The target is the RNA-binding protein KhpA from Chloroflexota, possibly a single domain of it, and the binder is a nanobody.

Target sequence: MAETSDRNEEDTRDFSDEDGSPVDAMREMIEYIARALASNPDNVSVTDEGDGDHIFLRLSVDDEDKGKVIGRNGRVAQSMRSLLRVAAVKTDTRVSLEID

Starting nanobody, numbered sequentially along the chain: QVQLQESGGGLVQAGGSLRLSCAASGNLSGILLIGWYRQAPGKERELVAGIIVKRTIIYADSVKGRFTISRDNAKNTVYLQMNSLKPEDTAVYYCAVIKLSISGGGVLETYWGQGTQVTVSS

In silico complex, binder last:
Amino acid sequence: MAETSDRNEEDTRDFSDEDGSPVDAMREMIEYIARALASNPDNVSVTDEGDGDHIFLRLSVDDEDKGKVIGRNGRVAQSMRSLLRVAAVKTDTRVSLEID
Amino acid sequence: QVQLQESGGGLVQAGGSLRLSCAASGNLSGILLIGWYRQAPGKERELVAGIIVKRTIIYADSVKGRFTISRDNAKNTVYLQMNSLKPEDTAVYYCAVIKLSISGGGVLETYWGQGTQVTVSS
């Protein structure tokens, strides 16, 4: 096993077998995008609320990074909303993204 | 760019198993999702299983408990183990990568393989 193969080394591995919820996937994707674009990635946070019919995600970034996560003509925000729809494709769940 | 090559499809009887493989190459930075979609005749392409960012795995409800997605990062290969196959699993299965393009101004790009046919006979 090239990586020493042992599961005790999983804290450095690139993958996980856990079956995550769609909400966790949504949060992870938005966090990843926002942190990739932000000058202050440590100040990026995403929270979720709502119930089984409507999930509300709230992205918080520093003021100087708001334009970066919205993007020119809103293209980045639109891309994030489209990606959330991919993550919700298996359910009747509506998803909203608010950018603070 | 990203290139995706699927393999492992075929004809199988109901109750059987298949293992799909997808080898990824090219610029693999910024991947948000790598996984499998399928398209049955007359239907829209739908997500079957995906690995989100580094670790979170999601499945369509219709395949939970029967399909397992996994990957080998050393080979840049993702697998779909499909067990207890049903005729309704018949579809073309596509490997897909969604990645963030920083040079493109933070937009998402989706890359598709050519697809591999899975046919489950009753």

The nanobody sits on a largely nonpolar, helical face. Its L32 in CDR1 and L100 in CDR3 rest against target I33, while I98 and L108 in CDR3 meet target L83. In CDR2, I52 and V53 cover target M29, and T56 hydrogen-bonds to target E28. Residues belong to the binder unless marked as the target's.

The structures and binding effects described here, however plausible, are computed predictions rather than measurements. Each mutant is built on, and compared with, the best design so far, called the incumbent.

## Mutant 1: I98→T

I98 in CDR3 lies against target L83. In the presence of I98→T, predicted binding appears unaffected. The smaller, more polar threonine only grazes L83, while I57 gains contact with target F15 and I102 with target A36, which may compensate. The starting design remains the incumbent.

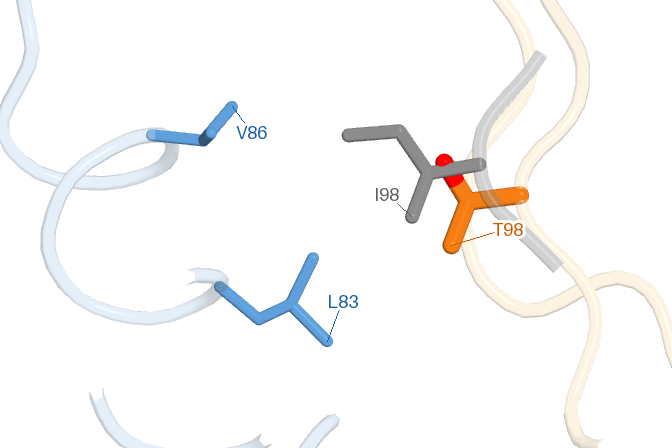
I98→T beside target L83 and V86, with the old side chain in gray, the new one in orange and target residues in blue. Each close-up shows one of several predicted models, with close polar atoms joined by dashes; only those that persist from model to model count as bonds in the text.

## Mutant 2: G30→R/V107→I

G30 in CDR1 just brushes target Y32, as V107 in CDR3 does target S79. Provided G30→R/V107→I is present, the binder's hold is predicted to tighten. Both contacts stay marginal, so they neither explain the gain nor show which substitution supplies it. Both substitutions are carried forward.

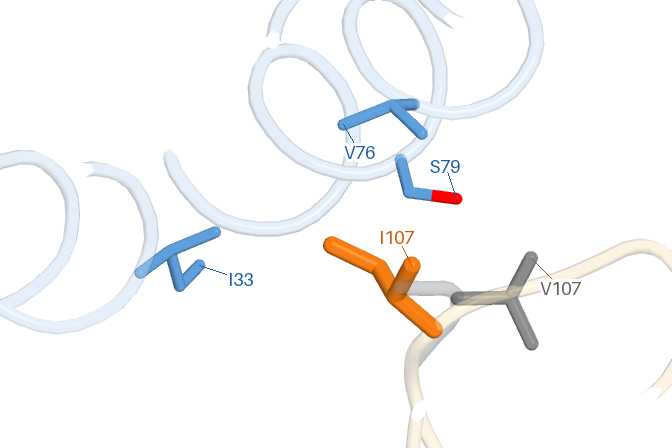
V107→I near target I33, V76 and S79.

## Mutant 3: L32→Y

L32 in CDR1 nestles against target Y32 and I33. With L32→Y, the binder is expected to bind far less readily. No reliable placement on the target emerges. A rigid ring with a polar tip probably fits poorly where leucine fills a nonpolar space. The incumbent stays.

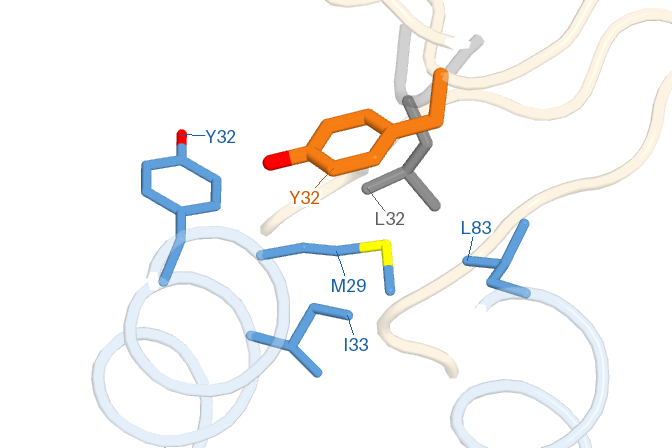
L32→Y among target M29, Y32, I33 and L83.

## Mutant 4: L33→Y/I52→Y

L33 in CDR1 skims target V86, and I52 in CDR2 contacts target A25 and M29. The binder with L33→Y/I52→Y is predicted to be much weaker than the incumbent, which is retained.

The nanobody repositions, bringing I58 against target G20 and P22. The tyrosine at 33 finds no lasting partner. The one at 52 keeps the old contacts and reaches target A87, hydrogen-bonding to its backbone. These added contacts do not explain the loss, and either tyrosine could be responsible.

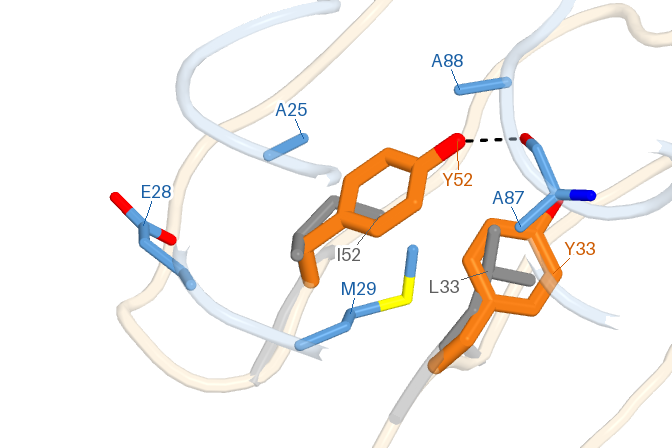
I52→Y/L33→Y with target A25, E28, M29, A87 and A88, the old binder overlaid on the new pose.

## Mutant 5: L32→D/L108→I

L32 lies against target Y32 and I33, and L108 in CDR3 against target S79 and L83. The computed outcome of L32→D/L108→I is a greatly destabilized complex, with no trustworthy docking arrangement. Burying aspartate against nonpolar side chains is a likely cost, though isoleucine's different branching may add to it. Neither substitution is kept.

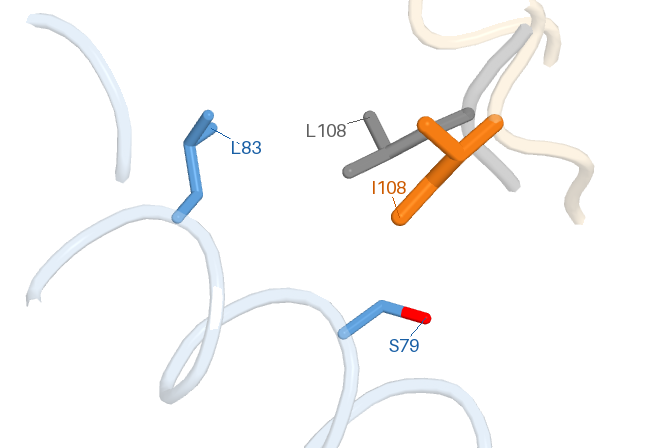
L108→I by target S79 and L83, with the mutant overlaid on the earlier design's pose.

## Mutant 6: R55→Y/L100→W

R55 in CDR2 leans on target F15 and forms a salt bridge with target D17, while L100 in CDR3 meets target Y32 and I33. In the presence of R55→Y/L100→W, predicted binding appears sharply diminished, and the binder's position becomes uncertain. Tyrosine gives up the positive charge, and tryptophan may be too large for the leucine's site. The incumbent stands.

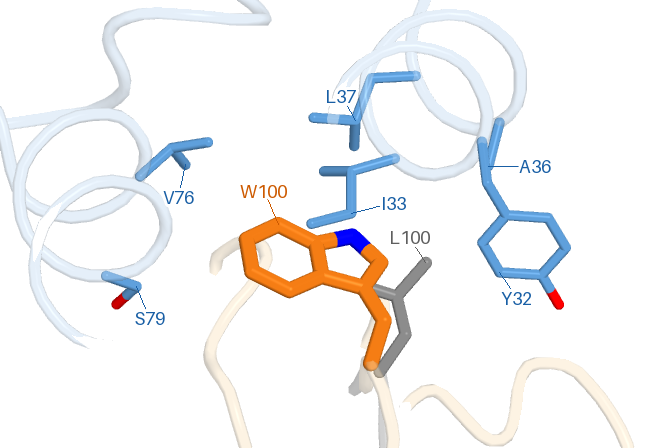
L100→W amid target Y32, I33, A36, L37, V76 and S79.

## Mutant 7: I52→D/Y59→T

I52 covers target A25 and M29, whereas Y59, also in CDR2, has no consistent partner. Provided I52→D/Y59→T is present, the hold is expected to loosen greatly. No convincing complex forms. A carboxylate on a nonpolar patch near the acidic target E28 is the likelier cause, although it is not tested alone. The pair is dropped.

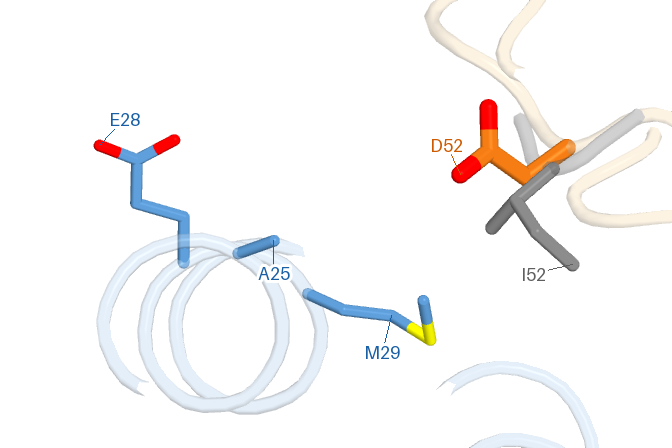
I52→D near target A25, E28 and M29.

## Mutant 8: I102→L/G105→D

In CDR3, I102 lightly touches target A36, and G105 makes no regular contact. With I102→L/G105→D, the binder is predicted to bind more readily. L102 only brushes target L37, but D105 forms salt bridges with target R72 and R75. Charge pairing at the edge of the nonpolar face is a plausible source of the gain, though the leucine may contribute. This mutant becomes the incumbent.

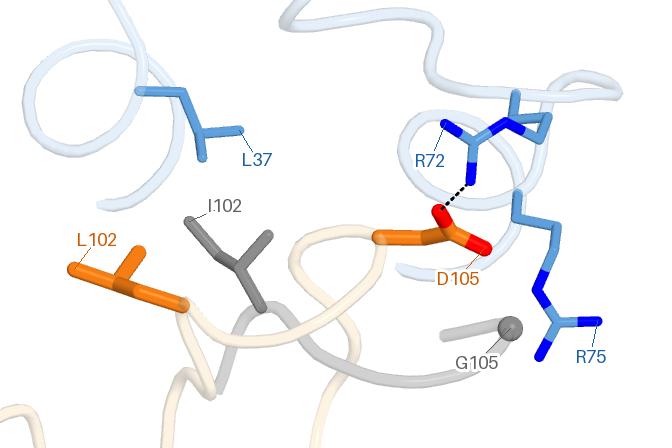
G105→D/I102→L with target L37, R72 and R75, the old binder overlaid on the new pose.

## Mutant 9: L32→R/I57→L

L32 now contacts target Y32, I33 and L83, and I57 in CDR2 shares a backbone hydrogen bond with target G20. The binder with L32→R/I57→L is a far weaker predicted hit and cannot be placed reliably. Leucine could in principle keep the backbone bond, so suspicion falls on the long, charged arginine in a nonpolar site. The incumbent is unchanged.

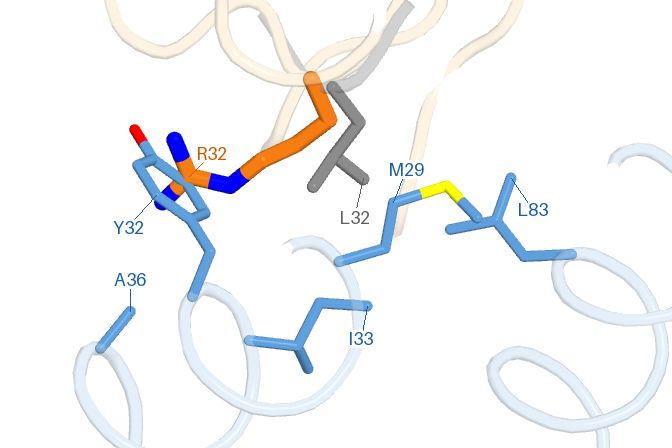
L32→R among target M29, Y32, I33, A36 and L83, with the mutant overlaid on the earlier design's pose.

## Mutant 10: G106→N

G106 in CDR3 makes glancing contact with target V76. The predicted outcome of G106→N is a more stable complex. Asparagine has no persistent target partner, so the contacts leave the gain unexplained. Replacing a flexible glycine might steady the loop beside D105. N106 joins the incumbent.

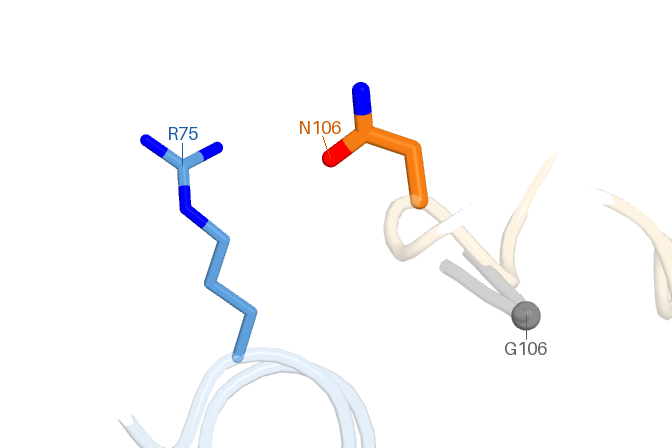
G106→N near target R75, with the old binder overlaid on the new pose.

## Mutant 11: K54→G/I107→L

K54 in CDR2 grazes target F15, and I107 now sits against target I33, V76 and S79. In the presence of K54→G/I107→L, modelled binding appears diminished. G54 loses touch with the target, L107 keeps I33 and S79 but not V76, and I58 parts from target A87. Isoleucine's shape may suit this spot better, or glycine may slacken CDR2. Neither change is adopted.

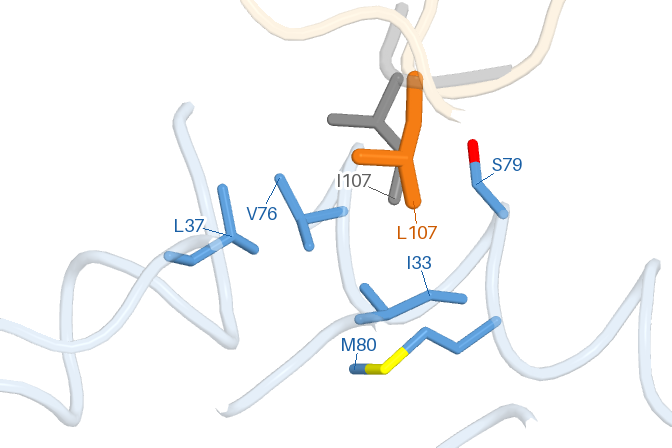
I107→L with target I33, L37, V76, S79 and M80.

## Mutant 12: R55→M/L100→D

R55 rests on target F15, and L100 on target Y32 and I33. Provided R55→M/L100→D is present, the hold is predicted to loosen drastically, leaving no dependable binding geometry. Aspartate is poorly suited to L100's nonpolar site, and methionine removes a positive charge near an acidic stretch of the target. As in mutant 6, the effects cannot be separated. The incumbent stays.

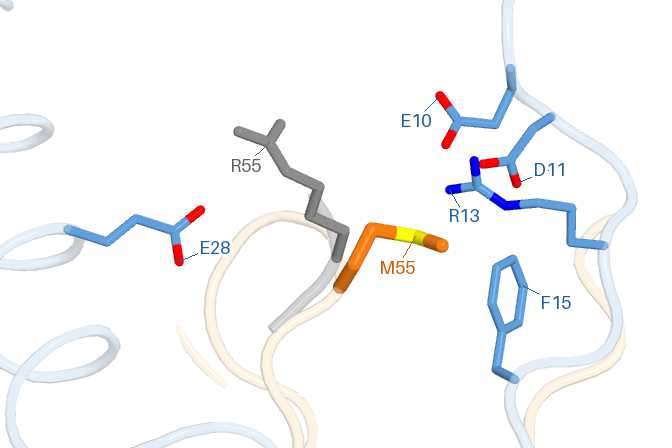
R55→M near target E10, D11, R13, F15 and E28.

## Mutant 13: L33→D/L108→V

L33 lightly contacts target V86, while L108 lies across target S79 and L83. With L33→D/L108→V, the binder is expected to bind much less readily, and its placement is unresolved. Valine may fall short of the surface leucine covers, and aspartate brings a charge close to nonpolar V86. Both are discarded.

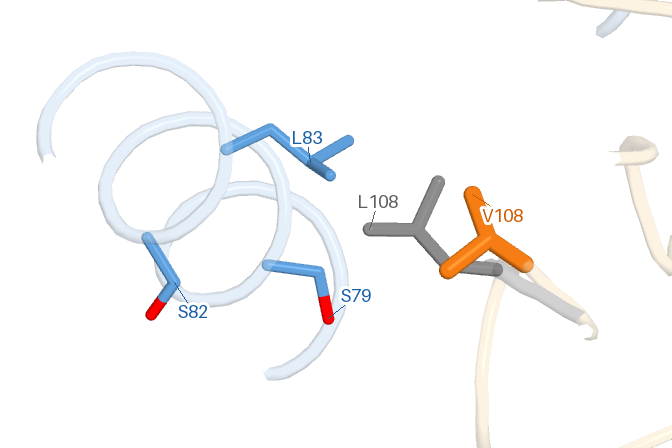
L108→V beside target S79, S82 and L83.

## Mutant 14: R30→G/L108→F

R30 skims target Y32, and L108 contacts target S79 and L83. The binder with R30→G/L108→F is predicted to be far weaker than the incumbent, which stands.

The restored glycine still brushes Y32. F108 keeps leucine's partners and adds target I33, but I98 loses target L83 and I58 loses target V89. The ring may push neighboring contacts apart, although losing the arginine could also matter.

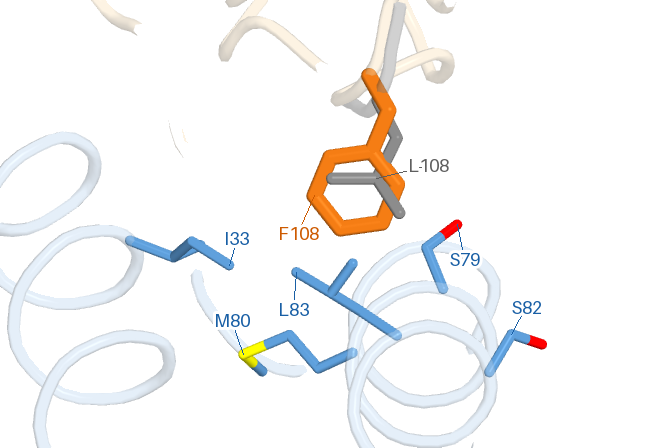
L108→F among target I33, S79, M80, S82 and L83.

## Mutant 15: L32→Y

This substitution returns on the current incumbent, where L32 lies against target Y32 and I33. The computed outcome of L32→Y is severe destabilization, again without a credible docked structure. The intervening CDR3 changes apparently do nothing to accommodate tyrosine here. Leucine is retained.

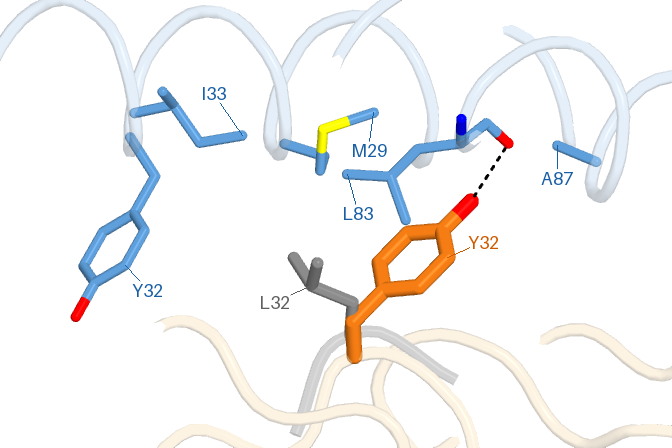
L32→Y with target M29, Y32, I33, L83 and A87.

## Mutant 16: I34→T/V53→M

I34 in CDR1 has no regular target contact, while V53 in CDR2 meets target E28, M29 and Y32. In the presence of I34→T/V53→M, predicted binding appears enhanced, and both substitutions are carried forward.

T34 stays out of contact, and M53 keeps M29 and Y32 but leaves E28. The nanobody resettles, bringing L32 against target M29 and I58 against target P22. It gives up the hydrogen bonds from T56 to target E28 and from I57 to target G20, along with Y59's contact with target D19. Better nonpolar packing may outweigh these losses, but neither substitution can be credited alone.

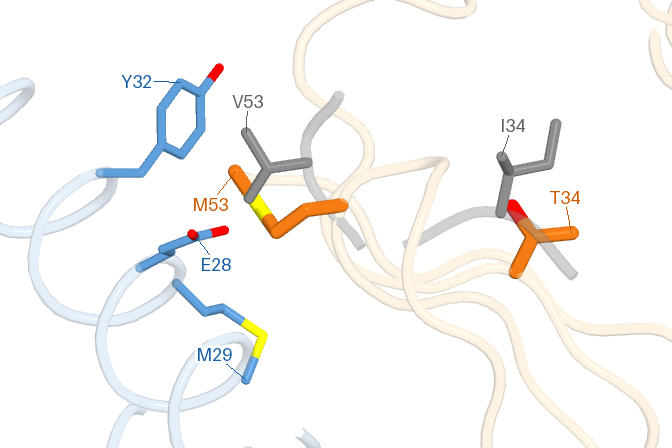
V53→M/I34→T with target E28, M29 and Y32.

## Mutant 17: L32→D/D105→P

L32 is now surrounded by target M29, Y32, I33 and L83, and D105 pairs with target R72. Provided L32→D/D105→P is present, the hold is expected to loosen greatly. No well-defined complex emerges. The mutant puts a charge in the nonpolar center and removes the one suited to the basic edge, and both probably cost binding. The incumbent remains.

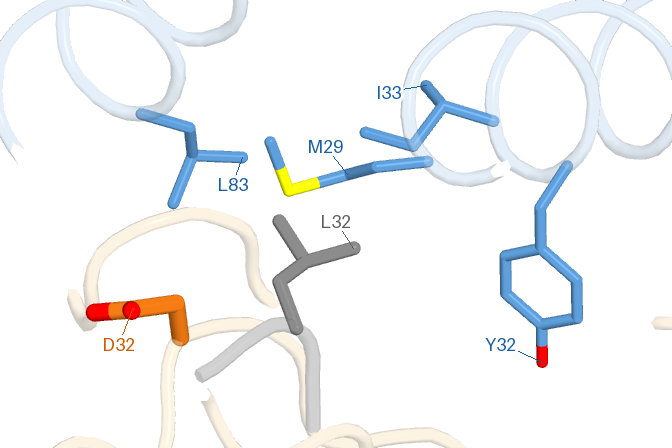
L32→D among target M29, Y32, I33 and L83.

## Mutant 18: L33→M/I52→F

L33 grazes target V86, and I52 now contacts target A25 and A87. With L33→M/I52→F, the binder is predicted to bind about as before, so the incumbent is kept.

M33 has no lasting partner, while F52 spans target A25, M29, V86 and A87. As the binder shifts, I57 meets target F15 and regains its backbone bond to target G20, and K64 forms a salt bridge with target D19, but L32 loses target M29. A ring can evidently fit at 52, so mutant 4 may have suffered from the hydroxyl there or from tyrosine at 33.

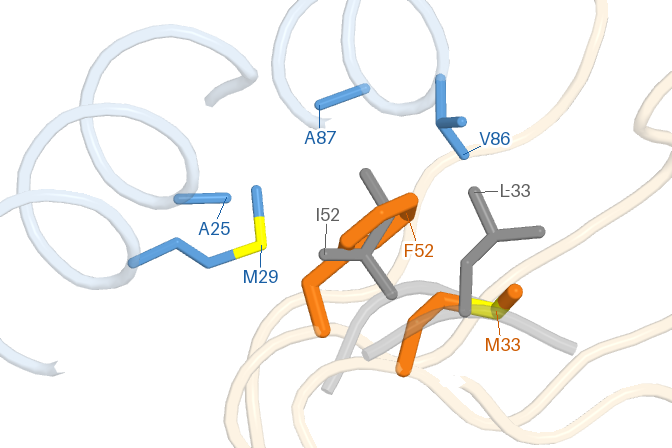
I52→F/L33→M with target A25, M29, V86 and A87.

## Mutant 19: R30→Y/I58→Y

R30 brushes target Y32, and I58 in CDR2 fits against target P22, A87 and V89. The binder with R30→Y/I58→Y is a much weaker predicted hit, with no reliable orientation on the target. Tyrosine may crowd the site at 58, though a role for R30 cannot be excluded. Neither substitution is kept.

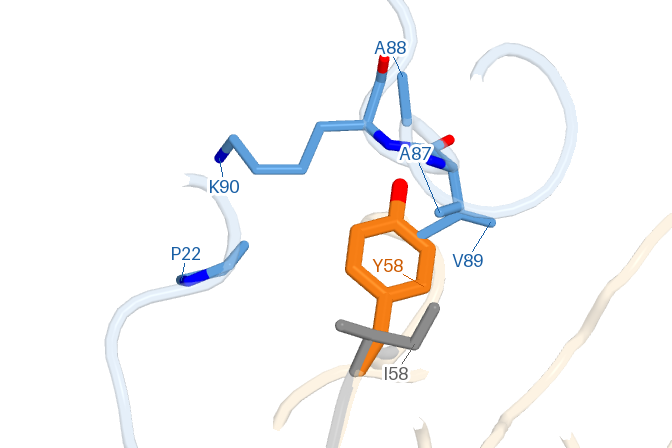
I58→Y near target P22, A87, A88, V89 and K90, with the mutant overlaid on the earlier design's pose.

## The resulting design

The best design overall is mutant 16, carrying G30→R/I34→T/V53→M/I102→L/G105→D/G106→N/V107→I. It is predicted to bind far better than the starting nanobody, and its interface is modelled with confidence.

Final sequence: QVQLQESGGGLVQAGGSLRLSCAASGNLSRILLTGWYRQAPGKERELVAGIIMKRTIIYADSVKGRFTISRDNAKNTVYLQMNSLKPEDTAVYYCAVIKLSLSGDNILETYWGQGTQVTVSS

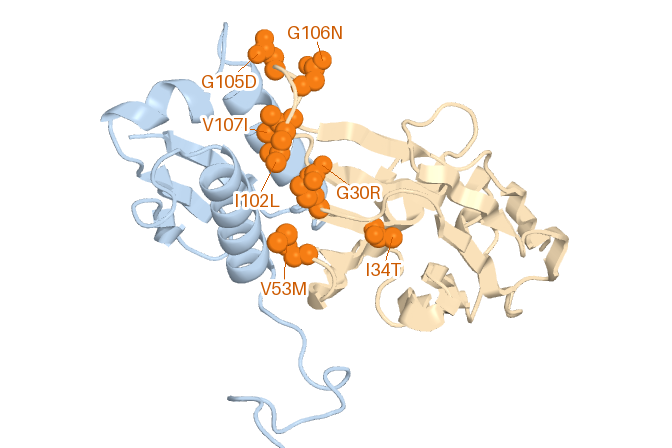
The whole final complex, with the target in pale blue, the binder in pale orange and side chains that differ from the start as orange spheres.

## What the predictions favor

The predictions favor medium-sized aliphatic side chains over the target's M29, Y32, I33 and L83. Leucine at binder position 32 has the clearest support, since tyrosine alone is very damaging and both charged replacements appear only in much weaker mutants. Leucine also looks preferable at 100 and 108, although those positions change only alongside others. Position 98 tolerates threonine.

Around this center, the favored surface stays nonpolar: isoleucine or phenylalanine at 52 by target A25 and A87, methionine at 53 by target M29 and Y32, isoleucine at 58 by target P22 and V89, and isoleucine at 107 by target V76 and S79. Framework L47 adds contact with target V86 and V89. At the edge, the predictions favor aspartate at 105, facing target R72, and asparagine over glycine at 106.

They argue against charges on the nonpolar face and bulky rings in place of the central leucines, even where a larger side chain reaches more of the target.